# A minibinder against a cyanobacterial putative restriction endonuclease domain

The target was a putative restriction endonuclease domain-containing protein from Cyanobacteriota.

Target sequence: MIAIQNRLWTVEEYHRMIDVGILTPDDKVELLDGRIIQMSPQTPPHAATTQRIDRYLQNIVRDRAEIRVQLPITLSTSEPEPDIAVVRIDPAAYGDHHPTSSEILLLIEVSYSTFDIDFNEKALIYARAGIGDYWILNILECQVYILRHPTESGYQDIIVRSPDAAITPLAFPEIAIPFSELFLP

Starting binder sequence: MDANMSDEEFDRELEAYLRAAAGDEELVSIIAEFVGQRLGRALEESDTPDAEAVARRRVQRVFRMARRASQ

Nothing here was measured: both the structures and the binding effects are computational predictions.

## Helix 2 and the loop leading into it

In the E33M mutant, the predicted interaction with the target was weakened. The binder's Glu33, on helix 2, had formed a salt bridge with target Arg7 and rested against target Trp9. Methionine lacks the charge for that bridge, but the mutant could not be placed reliably, so the cause stayed uncertain. The starting design remained the baseline.

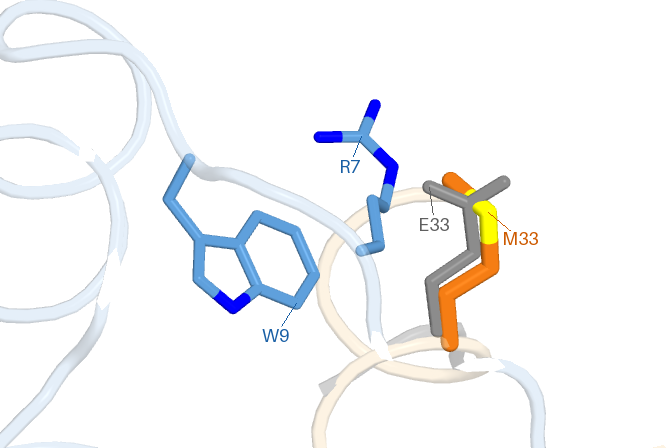
E33M beside target Arg7 and Trp9, with the old side chain in gray, the new one in orange and target residues in blue. In every panel, a dashed line is a polar contact in that particular model; the discussion ignores those that don't recur across predictions.

When D24Y was introduced into the baseline, predicted binding declined sharply. The binder's Asp24, in the loop before helix 2, had paired with target Arg16. With tyrosine there was no convincing binding arrangement, plausibly because a bulky, neutral ring cannot replace a carboxylate opposite an arginine.

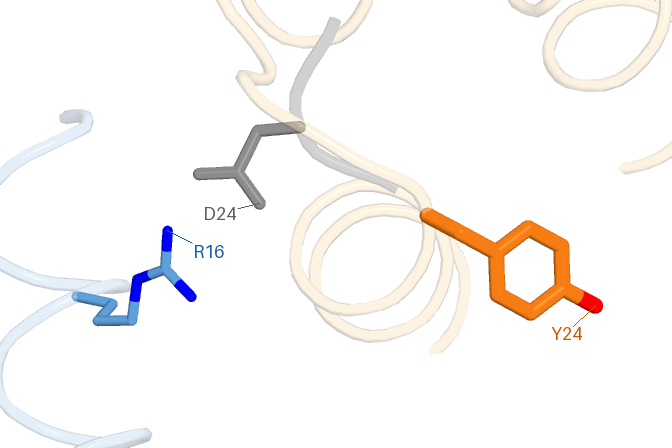
D24Y near target Arg16, with the mutant laid onto the earlier design's pose.

Carrying F34M, G40Y and E44K on helix 2, the binder formed a much weaker modelled interaction than the baseline. Its Phe34 had nestled among target Trp9, Met17, Ile22, Leu23 and Ile36, whereas its Gly40 only grazed target Ile4 and its Glu44 had no regular partner. Removing the ring from that hydrophobic patch was the obvious suspect, but the changes came together and left no dependable structure.

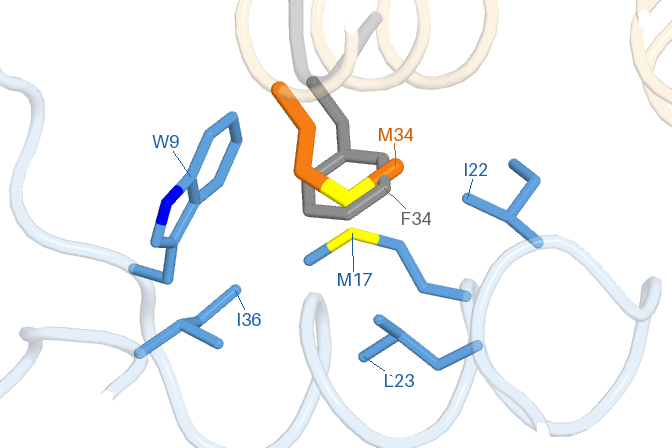
F34M among target Trp9, Met17, Ile22, Leu23 and Ile36.

With I31W and G40E made in helix 2, computed binding went down steeply. The binder's Ile31 had leaned on target Val20, and its Gly40 lay near target Ile4. Tryptophan may have crowded the first site, or any sizeable side chain the second; the complex was too uncertain to tell.

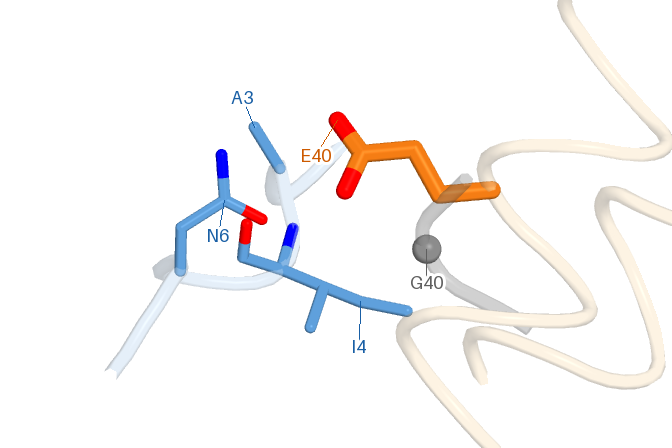
G40E beside target Ala3, Ile4 and Asn6.

## Helix 3 and the rim of the interface

In the R64E mutant, the predicted interaction was strengthened, and this became the baseline. Neither arginine nor glutamate at this helix 3 position kept in touch with the target, so the contacts did not explain the gain. The charge reversal may have acted on the binder's own electrostatics.

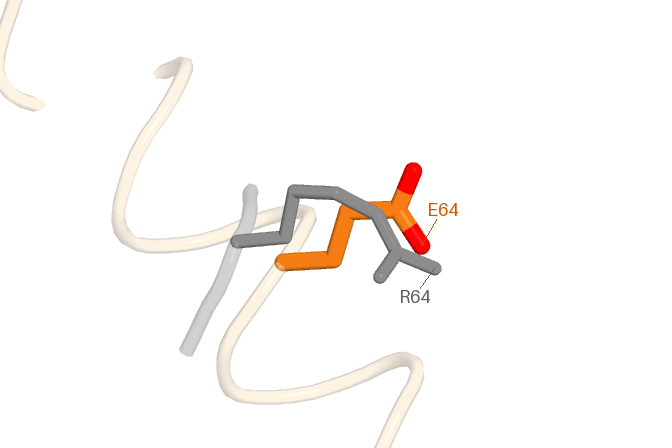
R64E, with no target residue close enough to be drawn.

When G36F, R38M and F63Y were introduced, predicted binding improved, and all three were carried forward. On binder helix 2, Gly36 had brushed target Ile4 and Phe36 brushed target Gln5, while Met38 gave up the salt bridge from Arg38 to target Asp27. On helix 3, Tyr63 lost the packing of Phe63 against target Ile4, and the binder's Arg56 picked up target Ile2. These contacts hardly accounted for a gain, and no single change could be credited.

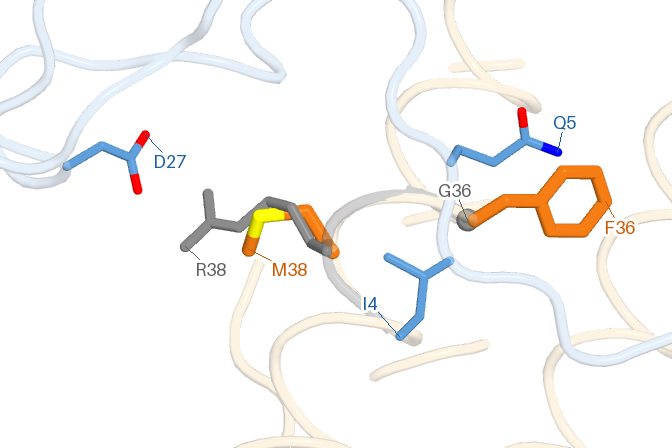
R38M and G36F with target Ile4, Gln5 and Asp27.

## Helix 2 opposite the target's helix

Carrying E26D, I30L and M38R, the binder was predicted to interact far more weakly than the baseline. Its Glu26 had bridged to target Arg16, despite the like charge of target Glu13 nearby; the shorter Asp26 scarcely reached the arginine. Binder Leu30 kept the contacts of Ile30 with target Trp9 and Glu13 but traded Met17 for Arg16. Binder Arg38 regained target Asp27 and hydrogen-bonded to the backbone of target Ile22, and binder Gln37 gained packing on target Trp9. Whatever those additions were worth, they did not rescue the mutant.

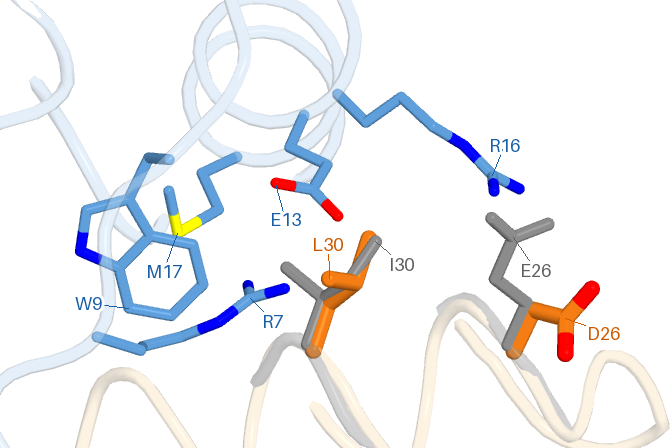
I30L and E26D with target Arg7, Trp9, Glu13, Arg16 and Met17.

Making L27D and I30H sent expected binding down a long way, leaving no well-defined complex. The binder's Leu27 had lain along target Arg16, and its Ile30 against target Trp9, Glu13 and Met17. Polar replacements probably suited this surface poorly, since even charged residues offer aliphatic stems to pack against.

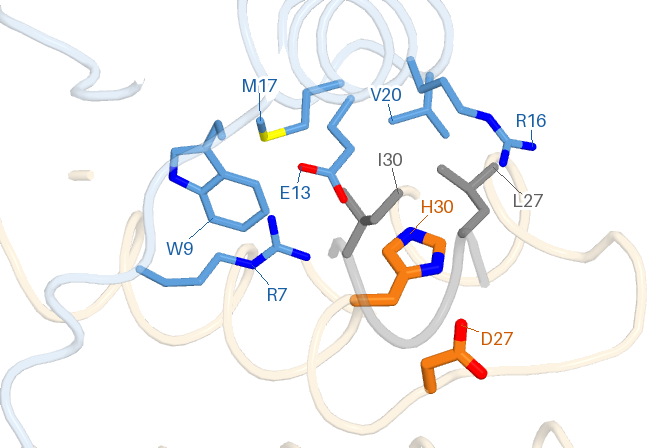
I30H and L27D, laid onto the earlier design's pose, with target Arg7, Trp9, Glu13, Arg16, Met17 and Val20.

In the mutant with L27W and R41W, the modelled interaction was greatly weakened. The binder's Leu27 had covered target Arg16, and its Arg41, farther along helix 2, had hydrogen-bonded to the backbone of target Ile36 in a strand. Excess bulk or loss of that bond could have been responsible, but neither tryptophan could be located with confidence.

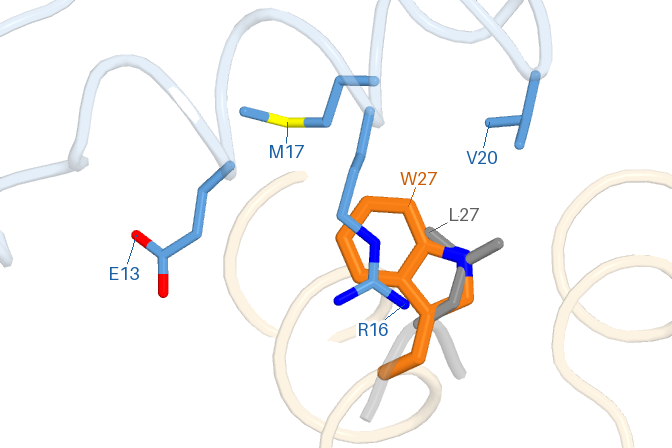
L27W beside target Glu13, Arg16, Met17 and Val20.

## The middle of helix 2 and the target's N-terminal segment

When A3Y and F36N were introduced, computed binding improved, giving a new baseline. Binder position 3, in the opening loop, had no lasting contact as either alanine or tyrosine, and binder Asn36 lost the light touch of Phe36 on target Gln5. The contacts offered no explanation.

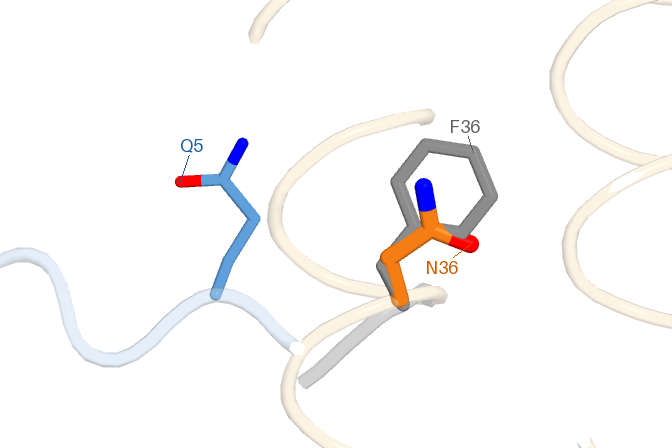
F36N near target Gln5.

Carrying E33N and N36F, the binder formed a far weaker predicted interaction than the baseline. Its Asn33 only skimmed target Arg7 and Trp9, where Glu33 had supplied a salt bridge and packing, and its Phe36 just reached target Ile4. In this arrangement, little seemed to make up for the lost contacts.

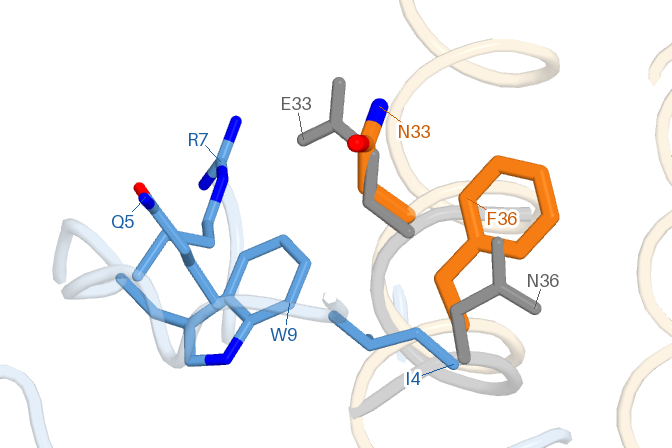
E33N and N36F with target Ile4, Gln5, Arg7 and Trp9.

With Y17F, I30V and Q37E, predicted binding went down sharply. On binder helix 1, Phe17 lay against target Gly21 and Ile22 as Tyr17 had. Binder Val30 kept target Glu13 and Met17 and added Trp9. Binder Glu37 touched target Asn6 and still hydrogen-bonded to target Trp9, but lost its packing there and the bond to the backbone of target Arg7. Glutamate lacks glutamine's amide donor, which may have mattered, though the salt bridge from binder Glu26 to target Arg16 also disappeared.

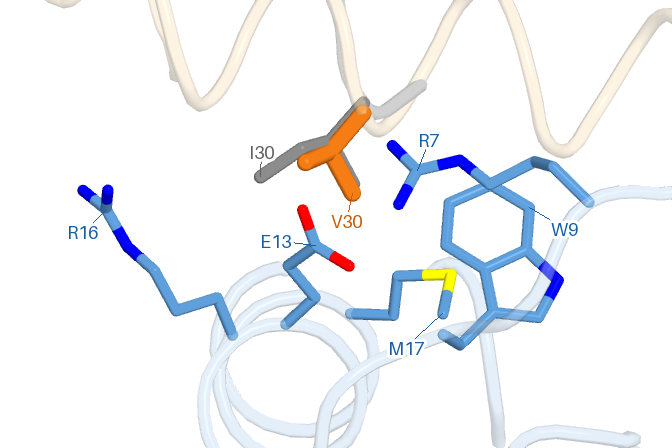
I30V with target Arg7, Trp9, Glu13, Arg16 and Met17.

In the mutant combining D24N, Q37Y and R56P, the computed interaction was weakened. Binder Asn24 reduced the salt bridge with target Arg16 to a glancing contact. Binder Tyr37 spread over target Ile4, Gln5, Trp9 and Ile36, exchanging glutamine's hydrogen bonds to target Arg7 and Trp9 for a bond to the Ile36 backbone. Binder Pro56 lost arginine's faint contact with target Met1 and Ile2 and may have strained helix 3.

Elsewhere, the binder's Met1 gained a backbone hydrogen bond to target Ile22, its Ile31 moved from target Val20 to Met17 and Ile22, and its Leu27 and Ile30 let go of target Arg16 and Glu13, respectively. The losses apparently outweighed the gains.

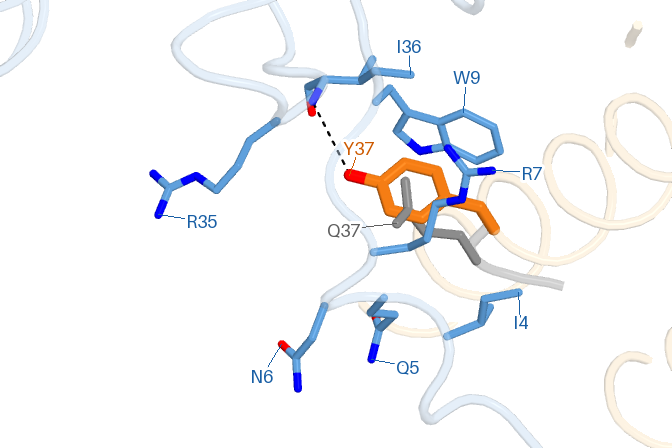
Q37Y with target Ile4, Gln5, Asn6, Arg7, Trp9, Arg35 and Ile36.

When E33D alone was introduced, predicted binding improved, and the change was kept. The binder's Asp33 preserved the salt bridge to target Arg7 and the contact with Trp9 while adding packing against Gln5 and Arg7. Binder Asn36 and Gln37 also settled onto target Ile4 and Gln5, respectively. The shorter acid probably let the target's N-terminal segment approach helix 2 more closely.

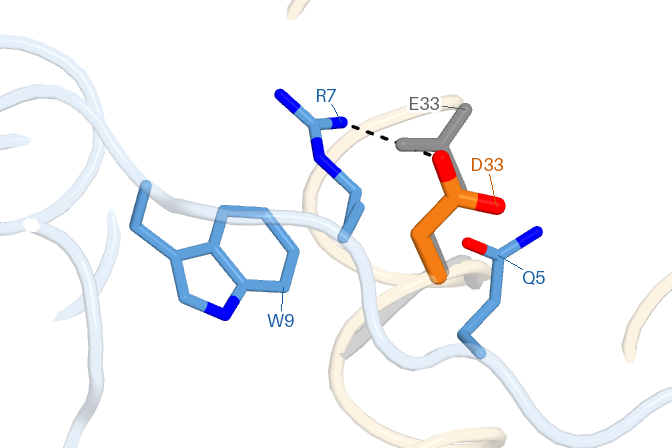
E33D beside target Gln5, Arg7 and Trp9.

Carrying D33N, N36F and M65R, the binder formed a stronger modelled interaction and became the baseline. It also shifted on the target. Its Asn33 gave up the salt bridge to target Arg7, stayed against target Trp9, and took over the hydrogen bonds that binder Asn36 had made to the backbone of target Ala3 and Gln5. Binder Phe36 lay along target Ile4, Gln5 and Asn6. The binder's Leu27, Ser29 and Val35 gained target Val20, Ile2 and Ile22, respectively, while its Phe34 left target Trp9 and its Gln37 left target Gln5.

Only M65R separated this sequence from the much poorer mutant with E33N and N36F. Yet this helix 3 position had no persistent target contact before or after, so its influence was presumably indirect.

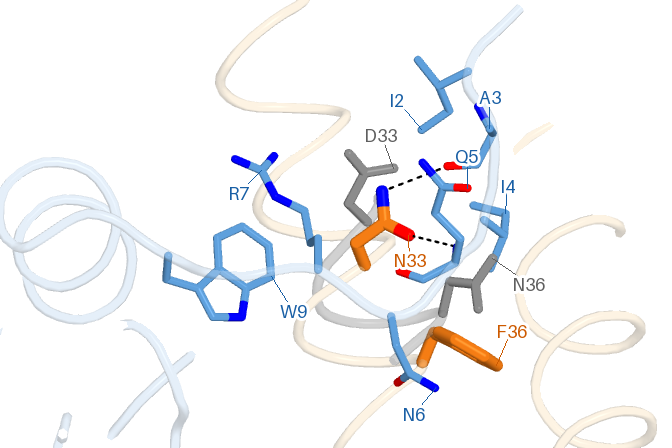
D33N and N36F with target Ile2, Ala3, Ile4, Gln5, Asn6, Arg7 and Trp9.

## The flanks: helix 3 and the loop before helix 2

With V59A and Y63R made in helix 3, expected binding went down heavily. In the baseline, the binder's Val59 touched target Ile4, while its Tyr63 now lay against target Met1 and Ile2 and hydrogen-bonded to the Ile2 backbone. The mutant found no credible placement, perhaps because a smaller side chain and a charged one offered this nonpolar stretch too little support.

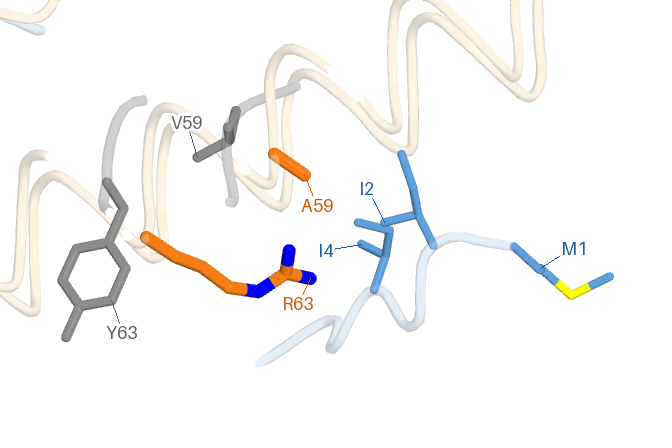
Y63R and V59A with target Met1, Ile2 and Ile4.

In the D24W mutant, the predicted interaction was severely weakened, and the baseline stood. The change removed the binder carboxylate paired with target Arg16 and left the bound geometry unresolved. Together with the tyrosine and asparagine mutants, this suggested a preference for a small, negatively charged side chain.

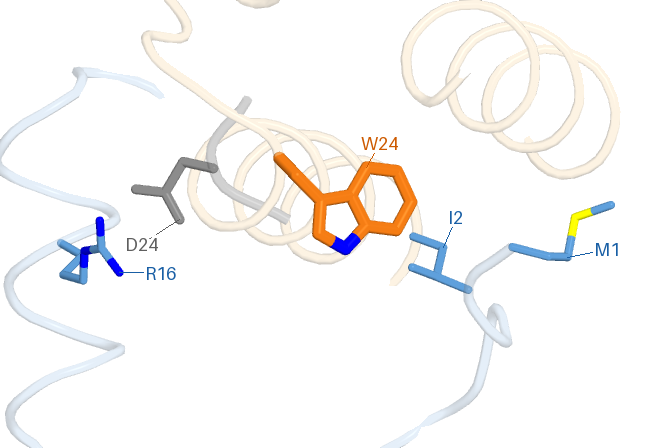
D24W, laid onto the earlier design's pose, with target Met1, Ile2 and Arg16.

## The whole interface

The best design was the mutant that added D33N, N36F and M65R. It differed from the start by A3Y, E33N, G36F, R38M, F63Y, R64E and M65R, and was predicted to bind far better, with a confidently modelled interface.

Final binder sequence: MDYNMSDEEFDRELEAYLRAAAGDEELVSIIANFVFQMLGRALEESDTPDAEAVARRRVQRVYERARRASQ

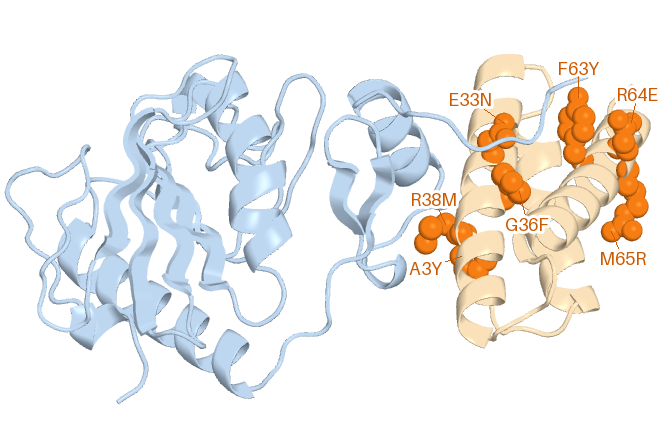
The whole final complex, with the target in pale blue, the binder in pale orange and side chains that differ from the start as orange spheres.

The predictions favored a hydrophobic face on binder helix 2: aromatic Phe34 against target Met17, Ile22, Leu23 and Ile36, supported by aliphatic residues at 27, 30, 31 and 35 and by Tyr17 on helix 1. Beside it they favored the binder acids Asp24 and Glu26 facing target Arg16, and hydrogen-bond donors, Gln37 and Arg41, reaching the target backbone at Arg7 and Ile36.

The target's N-terminal segment was best accommodated by packing from binder Phe36, Arg56, Val59 and Tyr63, with a short polar residue at binder position 33. Aspartate outranked glutamate there, while asparagine with Phe36 came out ahead only alongside Arg65. Binder Glu64 was also favored, despite lying off the interface.

The clearest things to avoid, judging from single changes, were an aromatic residue at binder position 24 and methionine at 33. With less certainty, because the changes came in groups, the predictions also argued against replacing the binder's Phe34, Ile30 or Gln37, shortening Glu26, putting an acid at 27, adding bulk at 27, 31, 40 or 41, and stripping helix 3 of its nonpolar contacts.